Scientist: The one tryptophan at this site, on a helix of the target, looks like an obvious landmark for a binder. What is the target, and what does the rest of the surface offer?

Colleague: It is a PqqD family protein, and the sequence may be one domain of it. Every structure and every ranking we discuss is computed by a structure prediction model; none of it is measured in a lab.

Target sequence: MLATRKKPRLTREAMMNSRPARNDLLKWEKTETGEAQIKVVRQETWKTRLLSKVFYIPETRTITLDEVGTEVWQMCDGHTSVEKMIDRLRQRYKLDRKEAEVSLLSYLKTLGQKRFVGFLVDGEKPKRRKK

Starting binder, 80 residues: SDALFRPVAEVLYDLIENPDDPDFPSYVGDPASQKILRKLYRSVIDFLNAESPEERAEALKKAFRYGGELFALYETIRFQ

Colleague: The tryptophan is the target's Trp46. In the starting model, the binder's first helix lies near it, with Val11 touching Trp46, Lys47 and Leu51. The binder's C-terminal strand pairs with the target strand around Thr64, and just beyond it the binder's Phe79 sits among the target's Val68, Val72, Leu89, Leu104 and Tyr107. Lysines and arginines, such as Lys47, Arg61, Lys114 and Arg115, surround these greasy patches.

Scientist: Take that strand first, with the mutation Ile77Leu. The binder's Ile77 touches the target's Ile63, Leu65, Tyr107, Lys114 and Phe116, and its backbone pairs with Thr64 and Asp66. How does leucine do?

Colleague: It far underperforms the starting design in silico, so the starting design remains the best design so far. The model finds no binding arrangement it trusts, so there are no new contacts to read. Leucine is just as greasy and much the same size, so the side chain's shape may matter here, though that is only an inference.

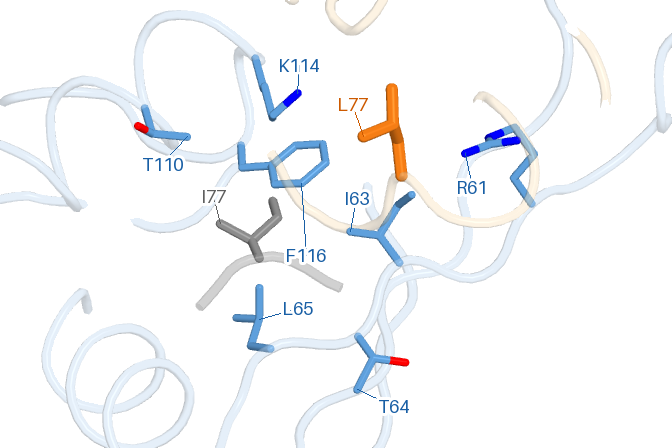
Ile77Leu, with the old side chain in gray, the new one in orange and the target's residues, including Ile63, Leu65, Lys114 and Phe116, in blue; the mutant is laid onto the earlier pose. These views use one predicted model apiece and draw its polar contacts as dashes; only those that persist from model to model count as bonds in the text.

Scientist: Next is Ala72Glu, in the loop before the strand. Ala72 makes only slight contact with the target's Arg61. Does an acid there help?

Colleague: In silico this mutant far underperforms the best design so far, which is unchanged. Glu72 does gain a hydrogen bond to Arg61, but through its backbone; no salt bridge is modelled. Nearby, the binder's Phe71 loses the target's Phe55, and Leu73 loses its backbone bond to Arg61. Val8, Ser26 and Tyr74 pick up contacts with Val54, Arg115 and Thr62. Those losses may contribute, but the contacts don't fully explain so large a drop.

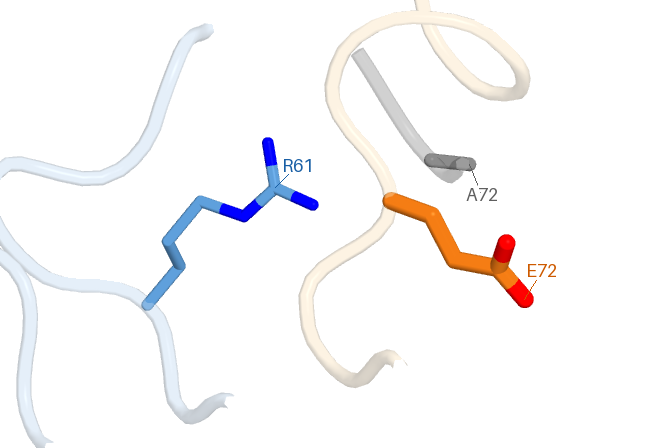
Ala72Glu beside the target's Arg61.

Scientist: Then Phe71Tyr, at the end of the binder's fourth helix. Phe71 rests on the target's Phe55 and Ile57, and its backbone bonds to Arg61. What does adding a hydroxyl do?

Colleague: Again the best design so far stays put: the tyrosine mutant far underperforms it in silico. No trustworthy arrangement comes out of the model, so its contacts can't be compared. A plausible reason is that the hydroxyl brings polarity to a spot where the ring met greasy side chains.

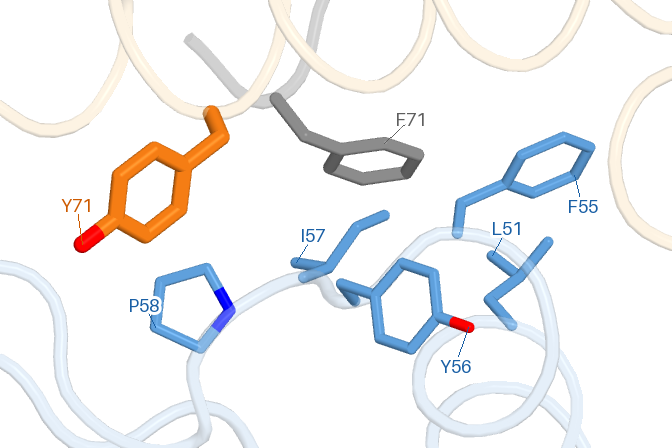
Phe71Tyr near the target's Phe55, Ile57 and Pro58.

Scientist: What about the first helix, with Leu4Phe? Leu4 touches the target's Val54.

Colleague: Phenylalanine far underperforms in silico, and the starting design is still the best design so far. Here too the model commits to no arrangement. The ring is bulkier than leucine, so crowding is a possible cause, but no contacts are available to confirm it.

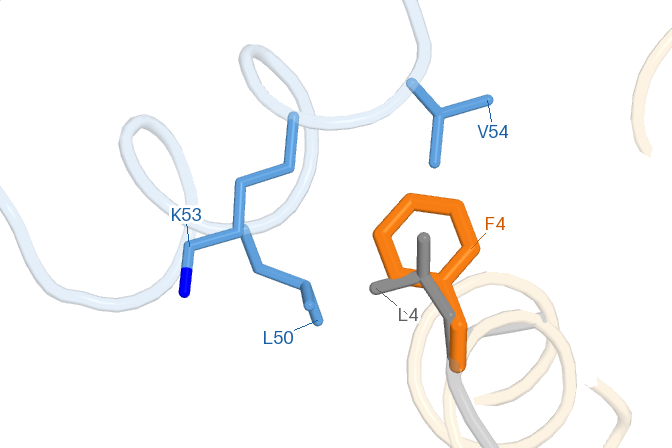
Leu4Phe near the target's Leu50, Lys53 and Val54, with the mutant laid onto the earlier pose.

Scientist: Back to the strand for Ile77Asn. The isoleucine has the same greasy neighbors and backbone pairing as before. Can a polar side chain stand in for it?

Colleague: This one underperforms the best design so far in silico, by a plain margin rather than a large one, and is not kept. Asn77 holds the backbone pairing with Thr64 but loses the pairing with Asp66 and all the side-chain packing. The whole binder shifts: Leu4 and Phe5 leave Val54, and Ser26 loses its side-chain bond to the backbone of Lys114. Val8 now meets Val54, Pro25 meets Arg42 and Tyr27 meets Val40. A polar amide is probably a poor match for this greasy patch.

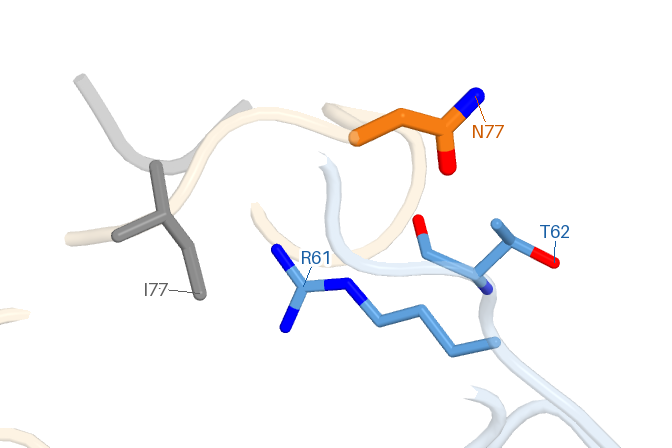
Ile77Asn near the target's Arg61 and Thr62, with the old binder laid onto the new pose.

Scientist: And Ile77Ala, which trims that same side chain instead of making it polar?

Colleague: Alanine far underperforms the best design so far in silico, so isoleucine stays. The model offers no reliable arrangement. Alanine is greasy but small, and it likely leaves much of the space beside Ile63, Leu65 and Phe116 unfilled.

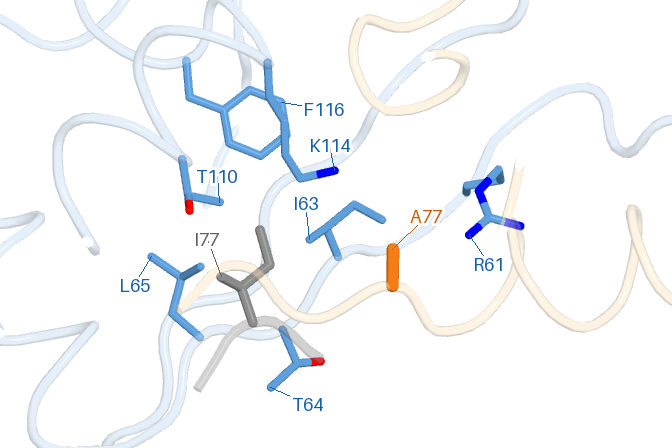
Ile77Ala near the target's Ile63, Leu65, Lys114 and Phe116, with the mutant laid onto the earlier pose.

Scientist: Now Phe64Leu, on the fourth helix. Phe64 packs against the target's Val54 and Phe55. What happens with a smaller greasy side chain?

Colleague: It far outperforms the starting design in silico and becomes the best design so far. Leu64 keeps Phe55 and gives up Val54. Elsewhere, Pro25 reaches Gln43, Asp30 packs against Lys114 and Leu73 packs against Pro58, while Ser26 loses its side-chain bond to the backbone of Lys114 and Leu73 its backbone bond to Arg61. The smaller side chain may ease crowding between the helix and the target, but the contact changes are mixed and don't prove it.

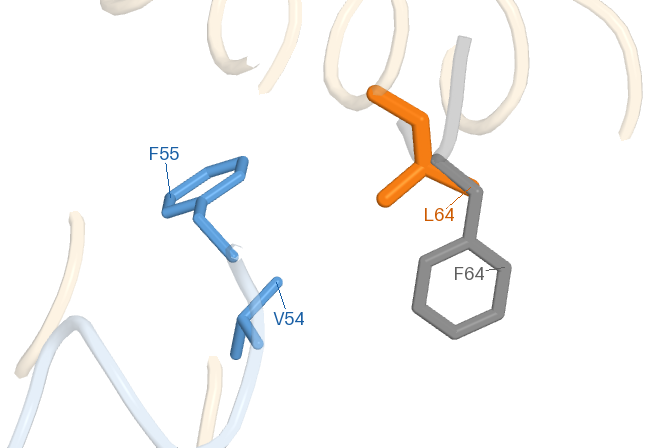
Phe64Leu near the target's Val54 and Phe55.

Scientist: With Leu64 in place, consider Pro25Ala, at the start of the second helix. Pro25 now touches the target's Gln43.

Colleague: The alanine mutant outperforms the Leu64 design in silico, so it takes over as the best design so far, carrying both mutations. Ala25 sits against Lys114 and Arg115 instead of Gln43. Around it, Pro22 meets Arg115, Asp23 meets Gln43 and Ile77 regains Phe116. Alanine's smaller size perhaps lets this end of the binder settle differently.

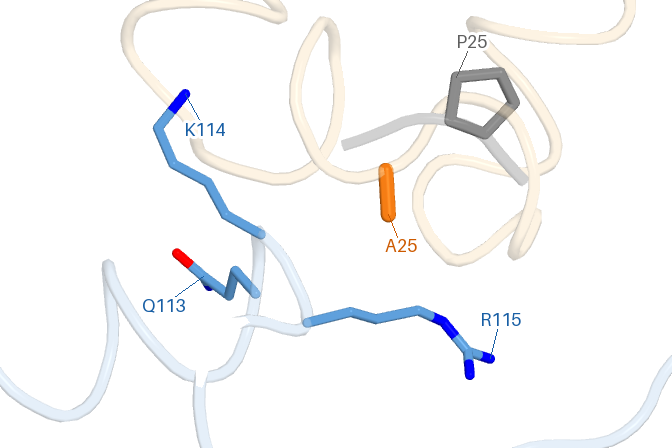
Pro25Ala near the target's Gln113, Lys114 and Arg115, with the old binder laid onto the new pose.

Scientist: Position 72 again, this time as Ala72Met. In the current design, Ala72's backbone bonds to the target's Arg61. Does a long, uncharged side chain change things?

Colleague: It performs on par in silico, and the best design so far keeps its alanine. Met72 makes the same backbone bond to Arg61 and nothing more. That bond doesn't depend on the side chain, which probably explains the tie.

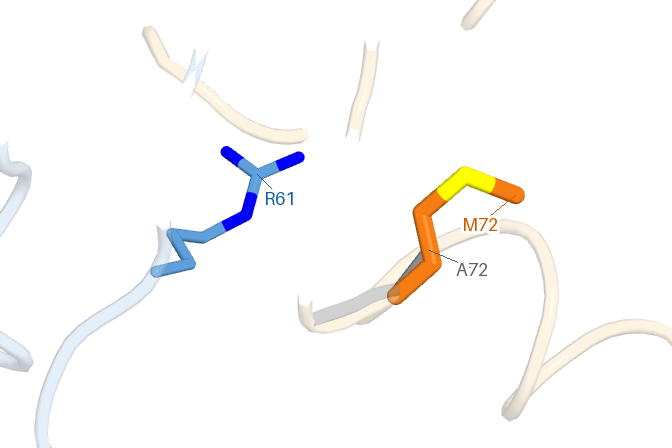
Ala72Met beside the target's Arg61.

Scientist: Let's turn to the tryptophan, with Val11Leu on the first helix. Val11 touches Trp46, Lys47 and Leu51.

Colleague: There is no real difference in silico, so valine stays in the best design so far. Leu11 keeps Lys47 and Leu51 but loses Trp46. The binder's Asp20 gains a salt bridge with Arg115, while Leu12 loses Leu51 and Asp23 loses Thr45. These gains and losses may roughly cancel.

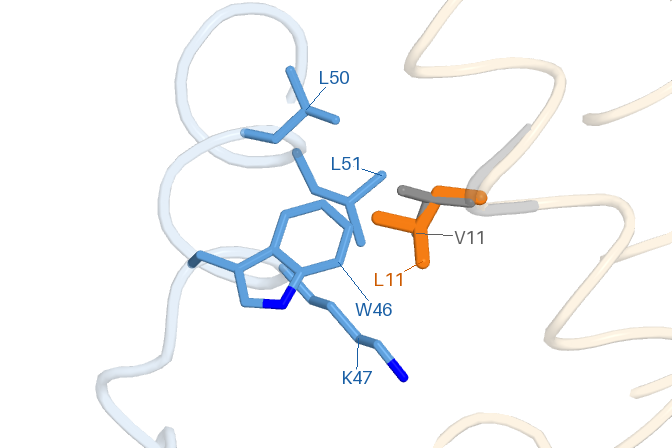
Val11Leu near the target's Trp46, Lys47, Leu50 and Leu51.

Scientist: How about Asp23Ser, in the loop before the second helix? Asp23 touches the target's Gln43 and Thr45.

Colleague: Serine draws level with the best design so far in silico, and the aspartate is retained. Ser23 still touches Gln43 but not Thr45. Serine is smaller, which fits the lost contact, and that contact seems to count for little.

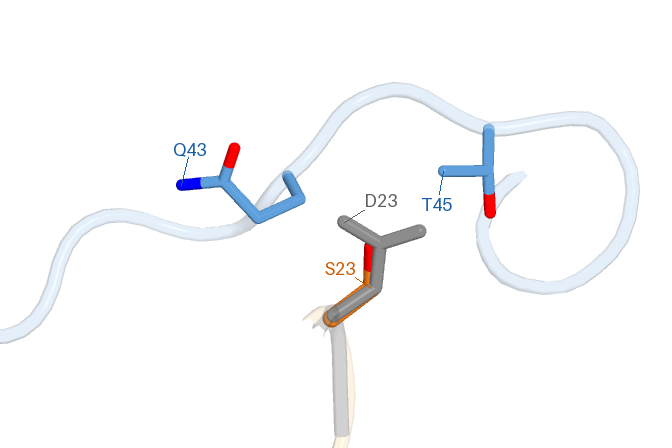
Asp23Ser near the target's Gln43 and Thr45.

Scientist: Leu73Val is next, in the loop leading to the strand. Leu73 packs against the target's Pro58, and its backbone pairs with Thr62.

Colleague: The two perform alike in silico, so the best design so far stands. Val73 keeps both the packing and the pairing. Valine is slightly smaller but just as greasy, which is likely enough for Pro58.

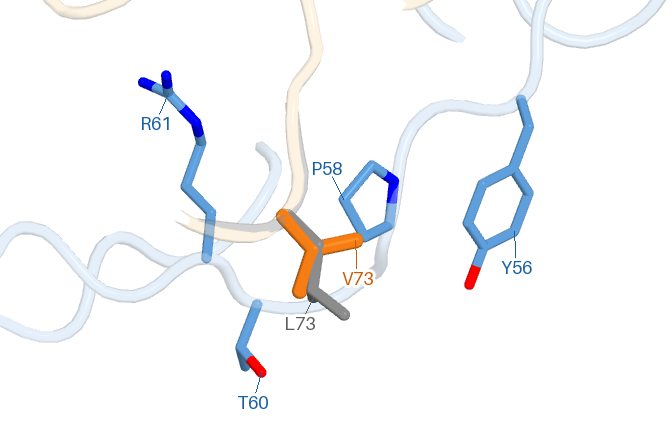
Leu73Val near the target's Tyr56, Pro58, Thr60 and Arg61.

Scientist: Try Asp23Asn, then. It removes the charge but keeps the size, where Asp23 touches Gln43 and Thr45.

Colleague: In silico, asparagine neither outperforms nor underperforms the best design so far, which goes on unchanged. Asn23 keeps both contacts, though the neighboring Asp21 loses its salt bridge with Lys47. Since serine also ties here, a negative charge at position 23 seems unnecessary.

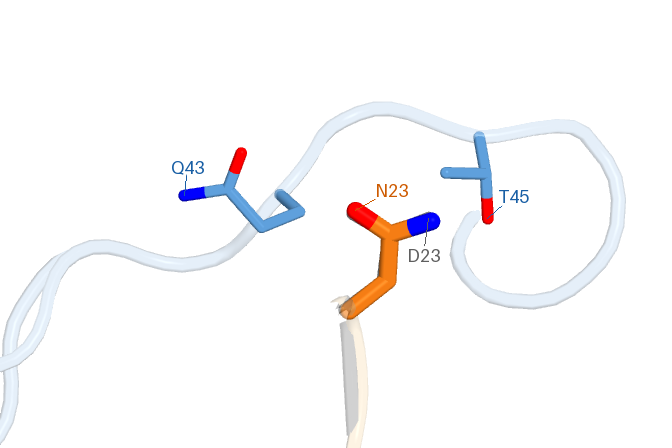
Asp23Asn near the target's Gln43 and Thr45.

Scientist: Leu4Asp puts a charge on the first helix. Leu4 now touches the target's Lys53 and Val54.

Colleague: It comes out even in silico, and leucine remains in the best design so far. Asp4 keeps Lys53 and loses Val54. Its charge is opposite to the lysine's, which may offset the lost greasy contact, although no salt bridge is modelled.

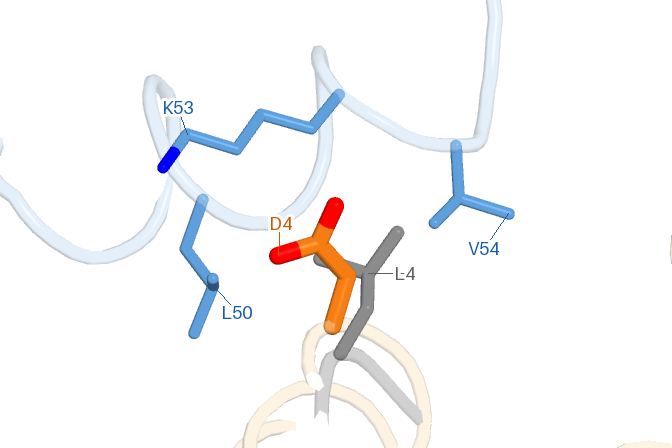
Leu4Asp near the target's Leu50, Lys53 and Val54.

Scientist: One position along is Phe5Tyr. Phe5 packs against the target's Val54.

Colleague: Tyrosine matches the best design so far in silico without displacing it. Tyr5 makes the same contact with Val54. The ring is kept, and the added hydroxyl appears to be tolerated here.

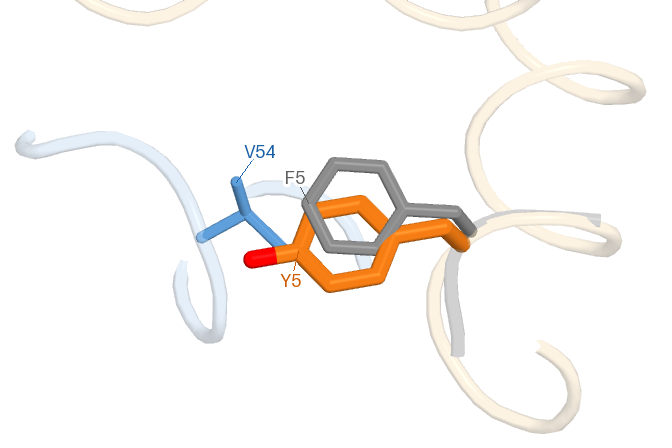
Phe5Tyr near the target's Val54.

Scientist: And Tyr27Asp, on the second helix? Tyr27 packs against the target's Arg61.

Colleague: Aspartate is also on par in silico, so the best design so far keeps its tyrosine. Asp27 forms a salt bridge with Arg61, as opposite charges can. Meanwhile Phe24 loses Leu51, Phe71 loses Phe55 and Ile77 loses Phe116, which may cancel the benefit.

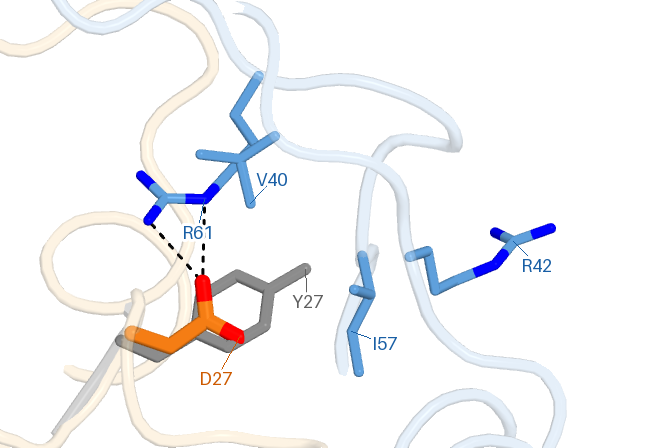
Tyr27Asp near the target's Val40, Arg42, Ile57 and Arg61.

Scientist: So which design finishes as the overall best?

Colleague: The one with Phe64Leu and Pro25Ala. It far outperforms the starting design in silico, and its modelled interface is confident.

Final binder: SDALFRPVAEVLYDLIENPDDPDFASYVGDPASQKILRKLYRSVIDFLNAESPEERAEALKKALRYGGELFALYETIRFQ

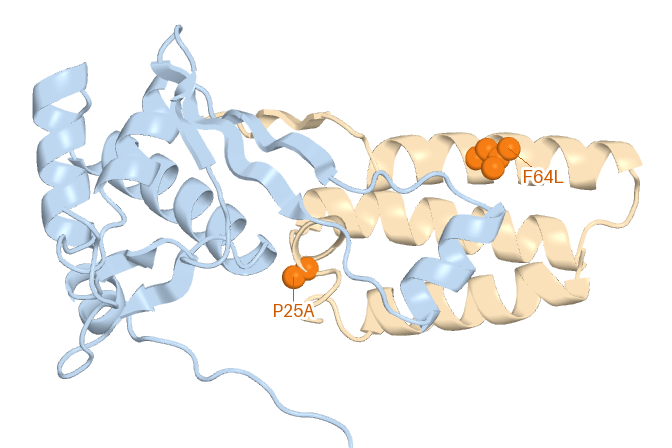
The whole final complex, with the target in pale blue, the binder in pale orange and the side chains that differ from the start as orange spheres.

Scientist: What, then, does this target want from a binder?

Colleague: The predictions favor a greasy strand edge first. Position 77 wants isoleucine: leucine, alanine and asparagine all underperform, so both greasiness and shape seem to matter beside Ile63, Leu65 and Phe116. Phe79 fills the neighboring greasy pocket in the model, but no mutation tests it.

Scientist: And around the target's Phe55?

Colleague: Leucine at 64 is favored over phenylalanine, and phenylalanine at 71 over tyrosine. So greasy side chains suit this patch, but more bulk isn't always better, and a polar group at 71 is best avoided. At 25, small alanine is favored over proline.

Scientist: Where is there freedom?

Colleague: Positions 5, 11, 23, 27 and 73 each accept the changes tried, with little predicted gain or loss. Position 4 accepts aspartate but not phenylalanine, and 72 accepts methionine but not glutamate. In both cases the failure was seen in the starting design and the tie in the improved one, so the background may share the blame.

Scientist: And the target's positive charges?

Colleague: Acids can pair with them, as Asp21 does with Lys47 and Asp30 with Lys114 in the final model. But a new acid is no sure gain: Tyr27Asp forms its salt bridge and only ties, and Ala72Glu forms none and falls far behind. The predictions favor securing the greasy contacts first and adding charge only where it leaves them undisturbed.